Q: What surface of the target does the binder cover?

A: The binder, an antibody Fv, covers a mostly helical face of a transcriptional regulator from Methylococcales, where acidic side chains surround hydrophobic patches. All structures and outcomes here come from computation and have not been checked by experiment.

Q: Each variant is compared with the parent, the best design so far. The heavy chain (HC) and light chain (LC) are each numbered sequentially, and these are the starting sequences.

Target: METLIPVSNDILDHYTKLCESVPLYPLHSEQDYDKAVVILNYLLDAGGANENHPLARLVDALGVFIGEYETHHEYLQ

Binder: VH: QVQLQESGPGLVAPSQSLSITCTVSGFSLTVFDINWVRQPPGKGLEWLGMIRMDGLKAYNSALKSRLSISKDNSKSQVFLKMNSLHTDDTARYYCARSGAYIFQYWGQGTTLTVSS VL: DIVLTQSPASLSASVGETVTITCRASGNIGIRLAWYQQKQGKSPQLLVYSASNLKDGVPSRFSGSGSGTQYSLKINSLQPEDFGSYYCQHGRGFPLTFGGGTKLEIK

Computed backbone of the complex, before any changes:
């Protein structure tokens, strides 16, 4: 049984379009982090706060990048 | 539906220990942080500590020696323990979900009275 | 620890008035400041995040502003449901802290 090769022009187009609104990549500055936090709250308001909503997995993914920035750039006690 | 529900003993004698449980639903503890906040009667909000989605912990500096926060991700439960209780620890205790240190969802809170 | 100083501690106002509550941070927290409303007997509720962004469902008569160390929450045209307590909170790093609160009462 063959596994499909997932990389295509459609994937590139969709990822590029998504990233215009949602920074689904590593964050490197306070400005990037602050913008990502605003987007996180917009997604939560749009329904992503609830695990059954289609946006919930996008919230989860963005939260990973936010959490990585916090670990490397904030004091933890 | 995102929900947080605190449960605790209600009344505890001084010098004993407090154990409060926050049971969550509608989200995973591996994605969001859980905070403990208390409010003495007629007074303001005091942050007690948090446990991050990755299990790292932070505590209020003045209370750190008496506090312990832990969680069980599979049971969707977060636990607050506080030792050596005084009457000043009388308060309503909340758990709250946060992302990026913003408290979007709060439980209804549970009241602790410390009295002999 | 970053200390948040709210003023005033209490405030009396009439329906229809405009009020401003301030929060001063003892160190630079950028825009990492949130405002919460707490009505008597209820849990706190998020009003404003990242200094100036309204949470969905919050009336547009609320507005937050500020950066660095100085922040304000403004409530235009007060309604009966706006009376209660207001808290600022920072998210710059640990420990997280709340301001001392502002109690807004009917005059």
């Amino acid at each position: 049984m063959e596994t499909l090769i997932p990389v295509s022009n459609d994937i590139l187009d969709h990822y590029t379009k998504l990233c215009e609104s949602v920074p689904l990549y590593p964050l490197h500055s306070e400005q990037d982090y602050d913008k990502a936090v605003v987007i996180l709250n917009y997604l939560l308001d749009a329904g992503g706060a609830n695990e059954n909503h289609p946006l919930a997995r996008l919230v989860d993914a963005l939260g990973v990048f936010i959490g990585e920035y916090e670990t490397h750039h904030e004091y933890l006690q | 539906q995102v929900q947080l529900q605190e449960s605790g003993p209600g009344l505890v004698a001084p010098s004993q220990s407090l154990s409060i449980t926050c049971t969550v639903s509608g989200f995973s503890l591996t994605v969001f942080d859980i905070n403990w906040v208390r409010q003495p009667p007629g007074k303001g909000l005091e942050w007690l500590g948090m446990i991050r989605m990755d299990g790292l912990k932070a505590y209020n500096s003045a209370l750190k020696s008496r506090l312990s926060i832990s969680k069980d991700n599979s049971k969707s439960q977060v636990f607050l323990k506080m030792n050596s209780l005084h009457t000043d620890d009388t308060a309503r205790y909340y758990c709250a979900r946060s992302g990026a240190y913003i408290f979007q969802y709060w439980g209804q809170g549970t009241t602790l009275t410390v009295s002999s | 620890d970053i200390v948040l100083t709210q003023s005033p501690a209490s405030l009396s106002a009439s329906v229809g008035e405009t009020v401003t509550i301030t929060c001063r941070a003892s160190g630079n927290i950028g825009i990492r400041l949130a405002w919460y409303q707490q009505k008597q007997g209820k849990s706190p509720q998020l009003l404003v995040y990242s200094a100036s962004n309204l949470k969905d469902g919050v009336p547009s008569r609320f507005s937050g502003s500020g950066s660095g160390t100085q922040y304000s929450l403004k409530i235009n045209s007060l309604q009966p449901e706006d009376f209660g307590s207001y808290y600022c909170q920072h998210g710059r790093g640990f420990p997280l802290t709340f301001g001392g609160g502002t109690k807004l009462e009917i005059k």

What does LC Y49L do?

A: It is predicted to bind more weakly. The framework tyrosine lies against target Val38 and Asn41, whereas leucine reaches only Asn41, and HC Arg97 loses its hydrogen bond to the target's Ala49 backbone. The smaller side chain seems to give up contact without offering anything in return.

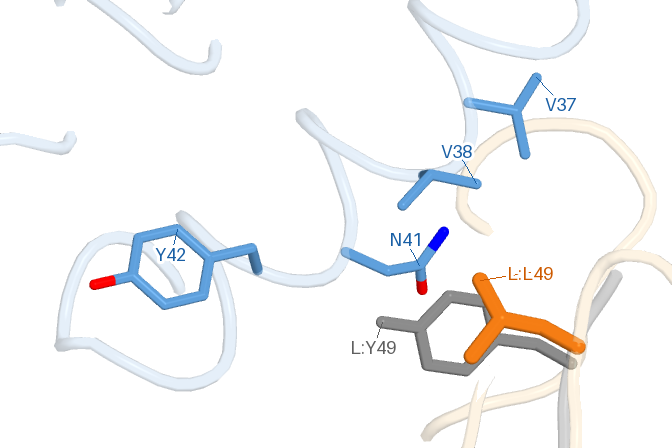
LC Y49L near target Val38 and Asn41, with the old side chain gray, the new one orange and target residues blue. Dashes in these pictures mark polar contacts in a single prediction; the description keeps to bonds found in a majority of the models.

Q: And HC I102P with LC R92F?

A: This variant scores far below the parent, and no reliable complex is modelled. Ile102 in CDR-H3 only grazes target Val37 and Asn41, while Arg92 in CDR-L3 forms a salt bridge with target Glu30. Phenylalanine cannot supply that charge, and proline may distort its loop; either could be responsible.

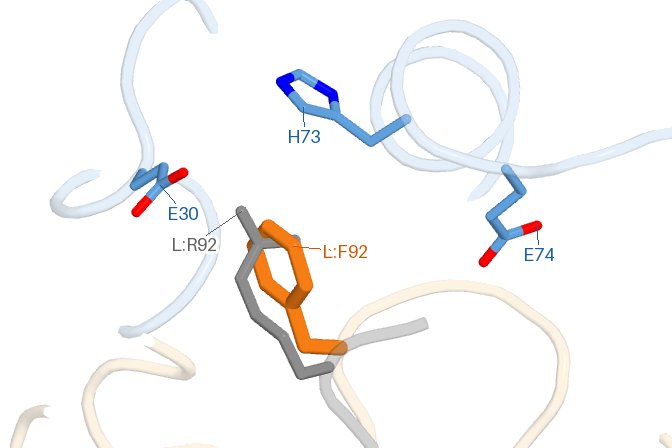
LC R92F beside target Glu30, His73 and Glu74.

Q: What about HC Y105M with LC N53D?

A: The score is about the same. Methionine gives up the CDR-H3 tyrosine's contact with target Ala49, while HC Val2 picks up target Asn50. In CDR-L2, aspartate rests against target Val38 just as asparagine does.

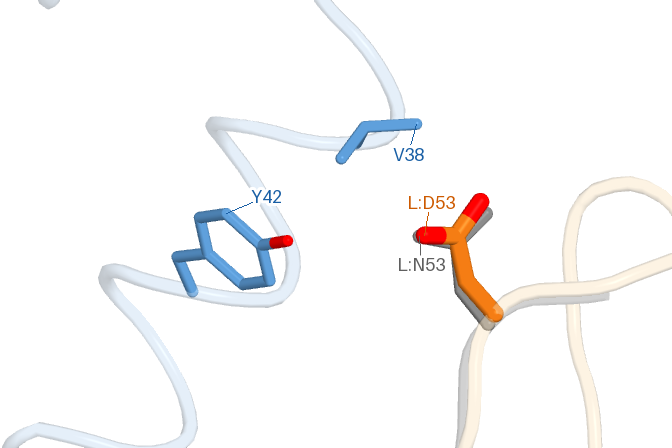
LC N53D with target Val38 and Tyr42.

Q: How does HC Q104N compare?

A: It scores level with the parent. This CDR-H3 glutamine hydrogen-bonds to target Asn41 and touches Leu44; the shorter asparagine loses the bond and only brushes Leu44. Those contacts appear dispensable.

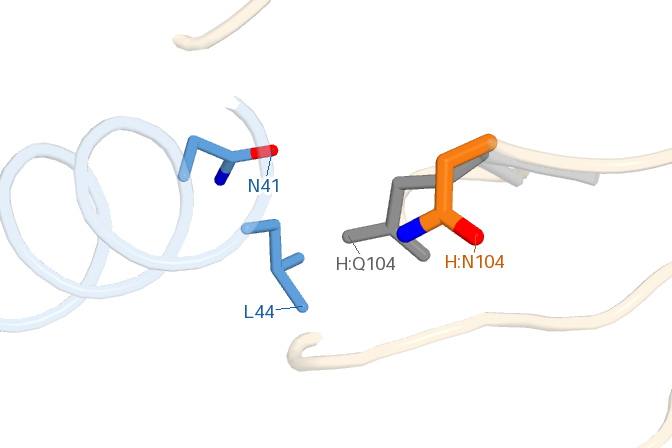
HC Q104N near target Asn41 and Leu44.

Q: What happens with LC R32D and LC K55R?

A: The pair scores far below the parent, with no dependable placement on the target. In the parent, Arg32 of CDR-L1 forms salt bridges with target Glu30, Asp34 and Glu74 and leans on Tyr33, while Lys55 of CDR-L2 pairs with target Asp45. K55R preserves charge, so an aspartate facing an acidic cluster is the likelier culprit, though neither mutation is tried alone.

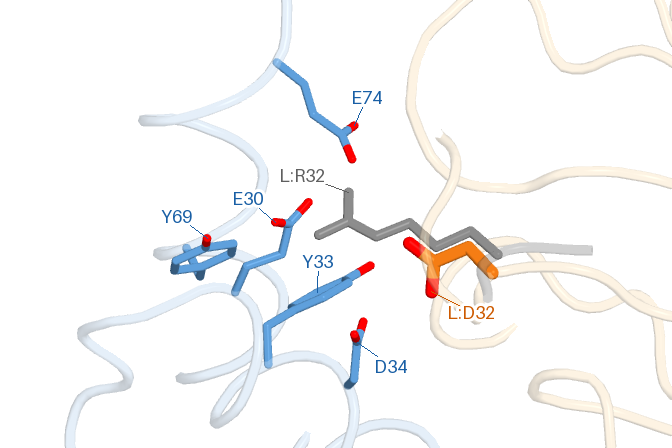
LC R32D among target Glu30, Tyr33, Asp34 and Glu74.

Q: And HC F32W with HC L56V?

A: Weaker binding is predicted. Tryptophan in CDR-H1 keeps phenylalanine's contacts with target Leu44 and Val59, but valine in CDR-H2 leaves target Leu76 and just skims Glu74. HC Arg97 also loses its bond to target Ala49, and LC Arg32 its bridge to target Glu74. The larger ring or the shorter side chain may be shifting the fit.

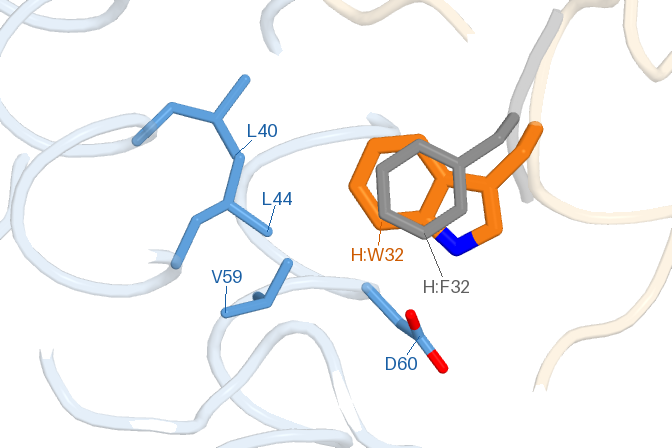
HC F32W against target Leu44 and Val59.

Q: What does HC M53R do?

A: It is predicted to bind more tightly and becomes the parent. The CDR-H2 methionine makes only slight contact with target Gly63 and Val64. Arginine settles against Gly63 and hydrogen-bonds to its backbone. Glycine leaves the helix backbone exposed, which probably suits a long hydrogen-bond donor, especially on an acidic surface.

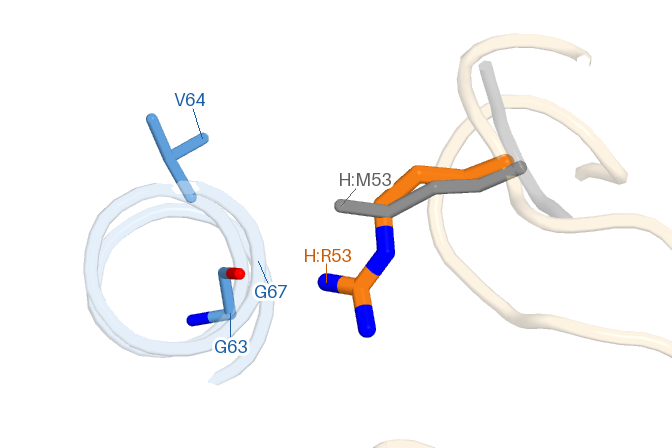
HC M53R alongside target Gly63, Val64 and Gly67.

Q: How about HC L56I?

A: The score hardly moves. Leucine now lies against target Tyr75, whereas isoleucine only grazes Thr71. Losing that contact seems to cost little.

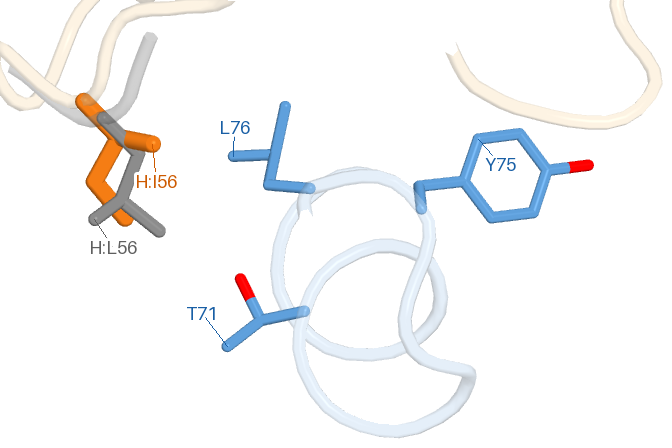
HC L56I near target Thr71, Tyr75 and Leu76.

Q: And HC G99Q with LC Y49R?

A: This variant scores above the parent, and both mutations carry forward. In CDR-H3, glutamine fills space against target Leu40, which glycine scarcely reaches. Arg49 keeps target Asn41, loses Val38 and forms a salt bridge with Asp45, while LC Lys55 loses its own. Unlike leucine at this position, arginine offers a complementary charge.

Around target Glu70, HC Tyr101 gains contact, the like-charged HC Asp33 is no longer close, and HC Arg52 loses its salt bridge. The gain cannot be assigned to either mutation alone.

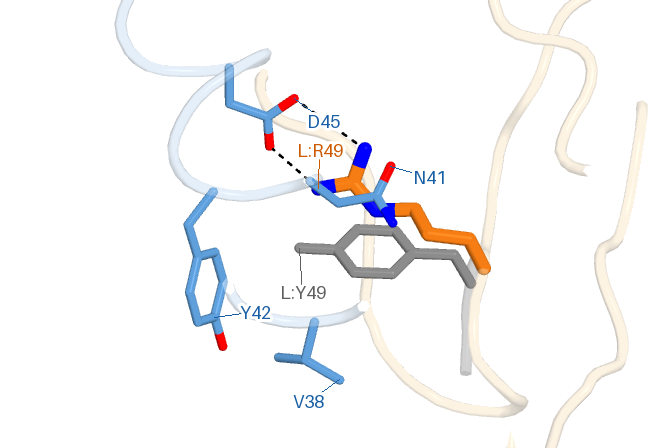
LC Y49R with target Val38, Asn41 and Asp45.

Q: What comes of HC Y101F with LC N53Y?

A: Predicted binding is essentially unchanged. Phenylalanine in CDR-H3 keeps tyrosine's contact with target Glu70 and adds Tyr75. At LC position 53, asparagine's hydrogen bond to target Tyr42 gives way to ring contacts with Val38 and Tyr42, perhaps an even trade.

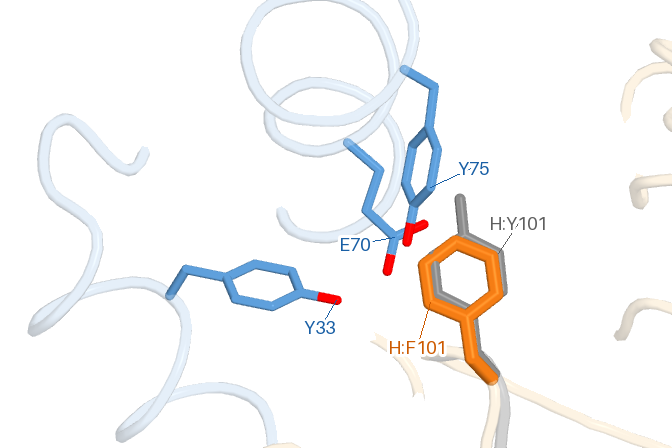
HC Y101F near target Tyr33, Glu70 and Tyr75.

Q: What about LC D56P with LC G93L?

A: It is predicted to bind far more weakly. Asp56 in CDR-L2 hydrogen-bonds through its backbone to target Asp45; proline, which lacks an amide hydrogen, keeps the contact but loses the bond. In CDR-L3, Gly93 has no lasting target contact, and leucine merely brushes target Glu74 and Tyr75. The lost bond or strain from replacing glycine could explain the drop.

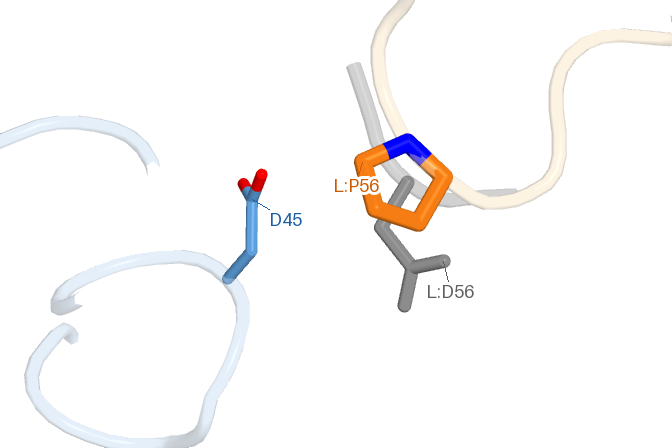
LC D56P beside target Asp45.

Q: And HC Q99I with LC D56K?

A: Together they score about even with the parent. Isoleucine covers target Leu40 as glutamine does. Lysine keeps the backbone bond to target Asp45 despite the reversed charge, suggesting that the backbone matters more here than the side chain. Elsewhere, LC Arg32 gains a hydrogen bond to target Tyr75, while HC Arg53 loses the salt bridge it makes to target Asp60 in the parent.

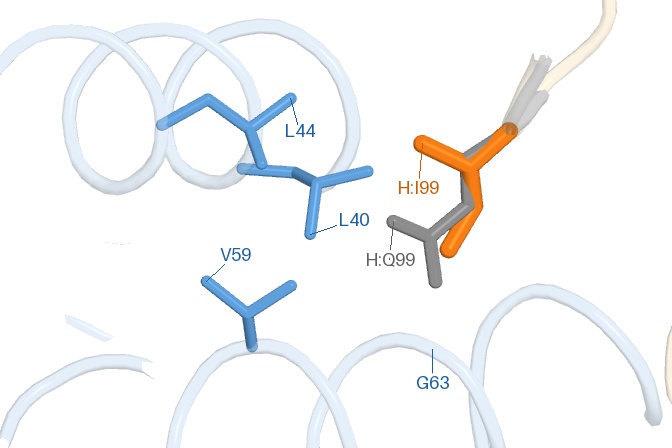
HC Q99I near target Leu40, Leu44 and Val59.

Q: How does HC F27W with HC Y101F fare?

A: It scores much like the parent. In CDR-H1, phenylalanine skims target Glu51, and tryptophan adds only a light touch on Ala49, which HC Arg97 now also leans against. Phe101 contacts target Glu70 and Glu74, so the tyrosine hydroxyl again looks unnecessary.

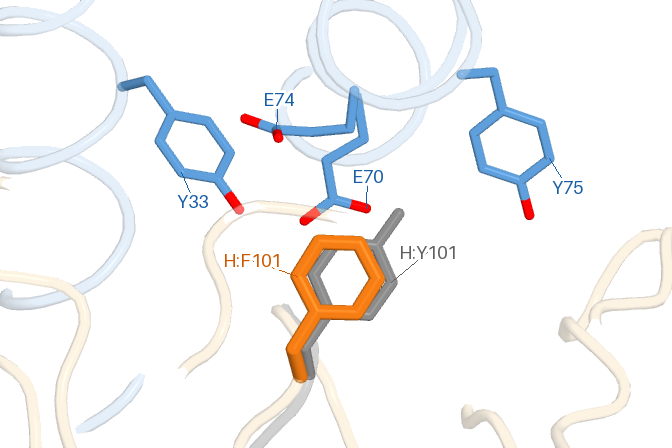
HC Y101F with target Glu70, Glu74 and Tyr75.

Q: What about HC Y101N with LC N53V?

A: The variant falls far below the parent in score, and its position on the target is uncertain. The mutations remove the ring against target Glu70 and the side chain that hydrogen-bonds to target Tyr42. Since other variants tolerate changes at LC position 53, losing the ring is the stronger suspect, though this is not isolated.

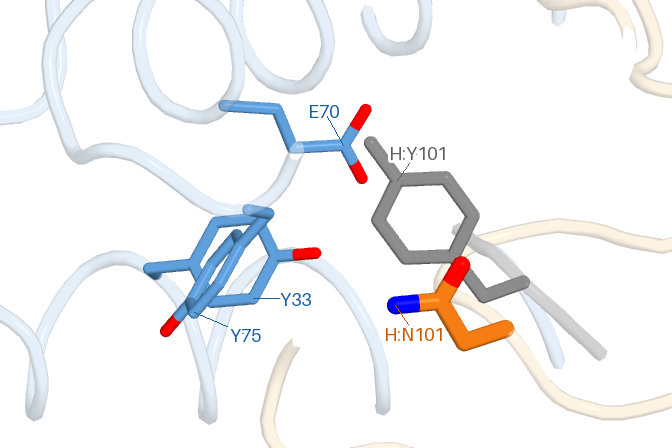
HC Y101N near target Tyr33, Glu70 and Tyr75.

Q: And HC F32Y?

A: No real change in binding is predicted. Tyrosine sits against target Leu44 and Val59 as phenylalanine does, although LC Phe94 loses touch with target Tyr75. The patch apparently accommodates a hydroxyl without rewarding it.

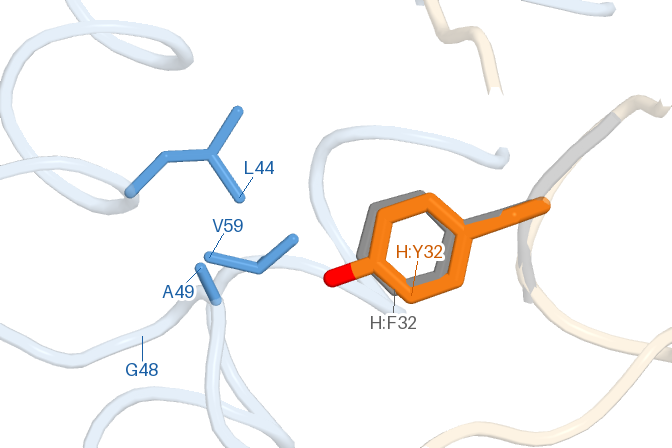
HC F32Y against target Leu44 and Val59.

Q: What does HC Y101H with LC F94L do?

A: Tighter binding is predicted, and both mutations are kept. Histidine retains a ring against target Glu70 and also reaches Glu74, hydrogen-bonding to it. Leucine in CDR-L3 keeps phenylalanine's contact with target Tyr75 and adds Glu74.

HC Lys57 gains a backbone hydrogen bond to target Tyr75, although LC Arg32 loses its bridge to Glu74 and HC Asp33 is again near Glu70. The smaller side chains may let this end of the target helix fit more closely, but their contributions cannot be separated.

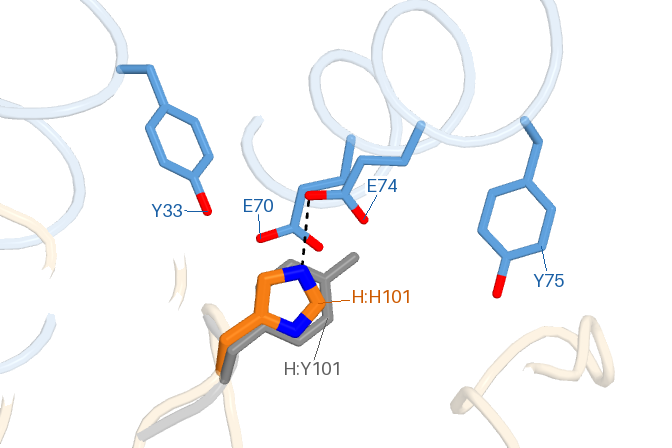
HC Y101H with target Glu70, Glu74 and Tyr75.

Q: Which design is best overall?

A: That last variant, which carries HC M53R, G99Q and Y101H with LC Y49R and F94L. It scores far above the starting design, and its interface is modelled with confidence.

Final sequence: VH: QVQLQESGPGLVAPSQSLSITCTVSGFSLTVFDINWVRQPPGKGLEWLGMIRRDGLKAYNSALKSRLSISKDNSKSQVFLKMNSLHTDDTARYYCARSQAHIFQYWGQGTTLTVSS VL: DIVLTQSPASLSASVGETVTITCRASGNIGIRLAWYQQKQGKSPQLLVRSASNLKDGVPSRFSGSGSGTQYSLKINSLQPEDFGSYYCQHGRGLPLTFGGGTKLEIK

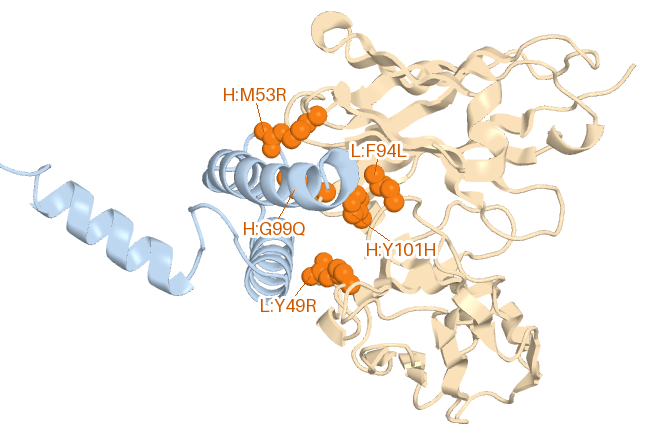
The whole final complex, with the target pale blue, the binder pale orange and side chains that differ from the start as orange spheres.

Q: What does this target want from a binder?

A: The predictions favor positive charge facing its acidic residues: LC Arg32 and Arg92 at target Glu30 and Asp34, LC Arg49 at Asp45, and HC Arg53 at Asp60. Only Arg53 is supported by a single mutation. HC Arg52 and Arg97 add hydrogen bonds to the target's backbone.

They also favor phenylalanine or tyrosine at HC 32 over target Leu44 and Val59, glutamine or isoleucine at HC 99 against target Leu40, and a ring at HC 101 by target Glu70. Histidine there does best, paired with LC Leu94 against target Glu74 and Tyr75.

The predictions disfavor leucine at LC 49. With less certainty, because the mutations come in pairs, they argue against removing the positive charge at LC 32 or 92, proline at HC 102 or LC 56, leucine at LC 93, tryptophan at HC 32 with valine at HC 56, and losing the ring at HC 101.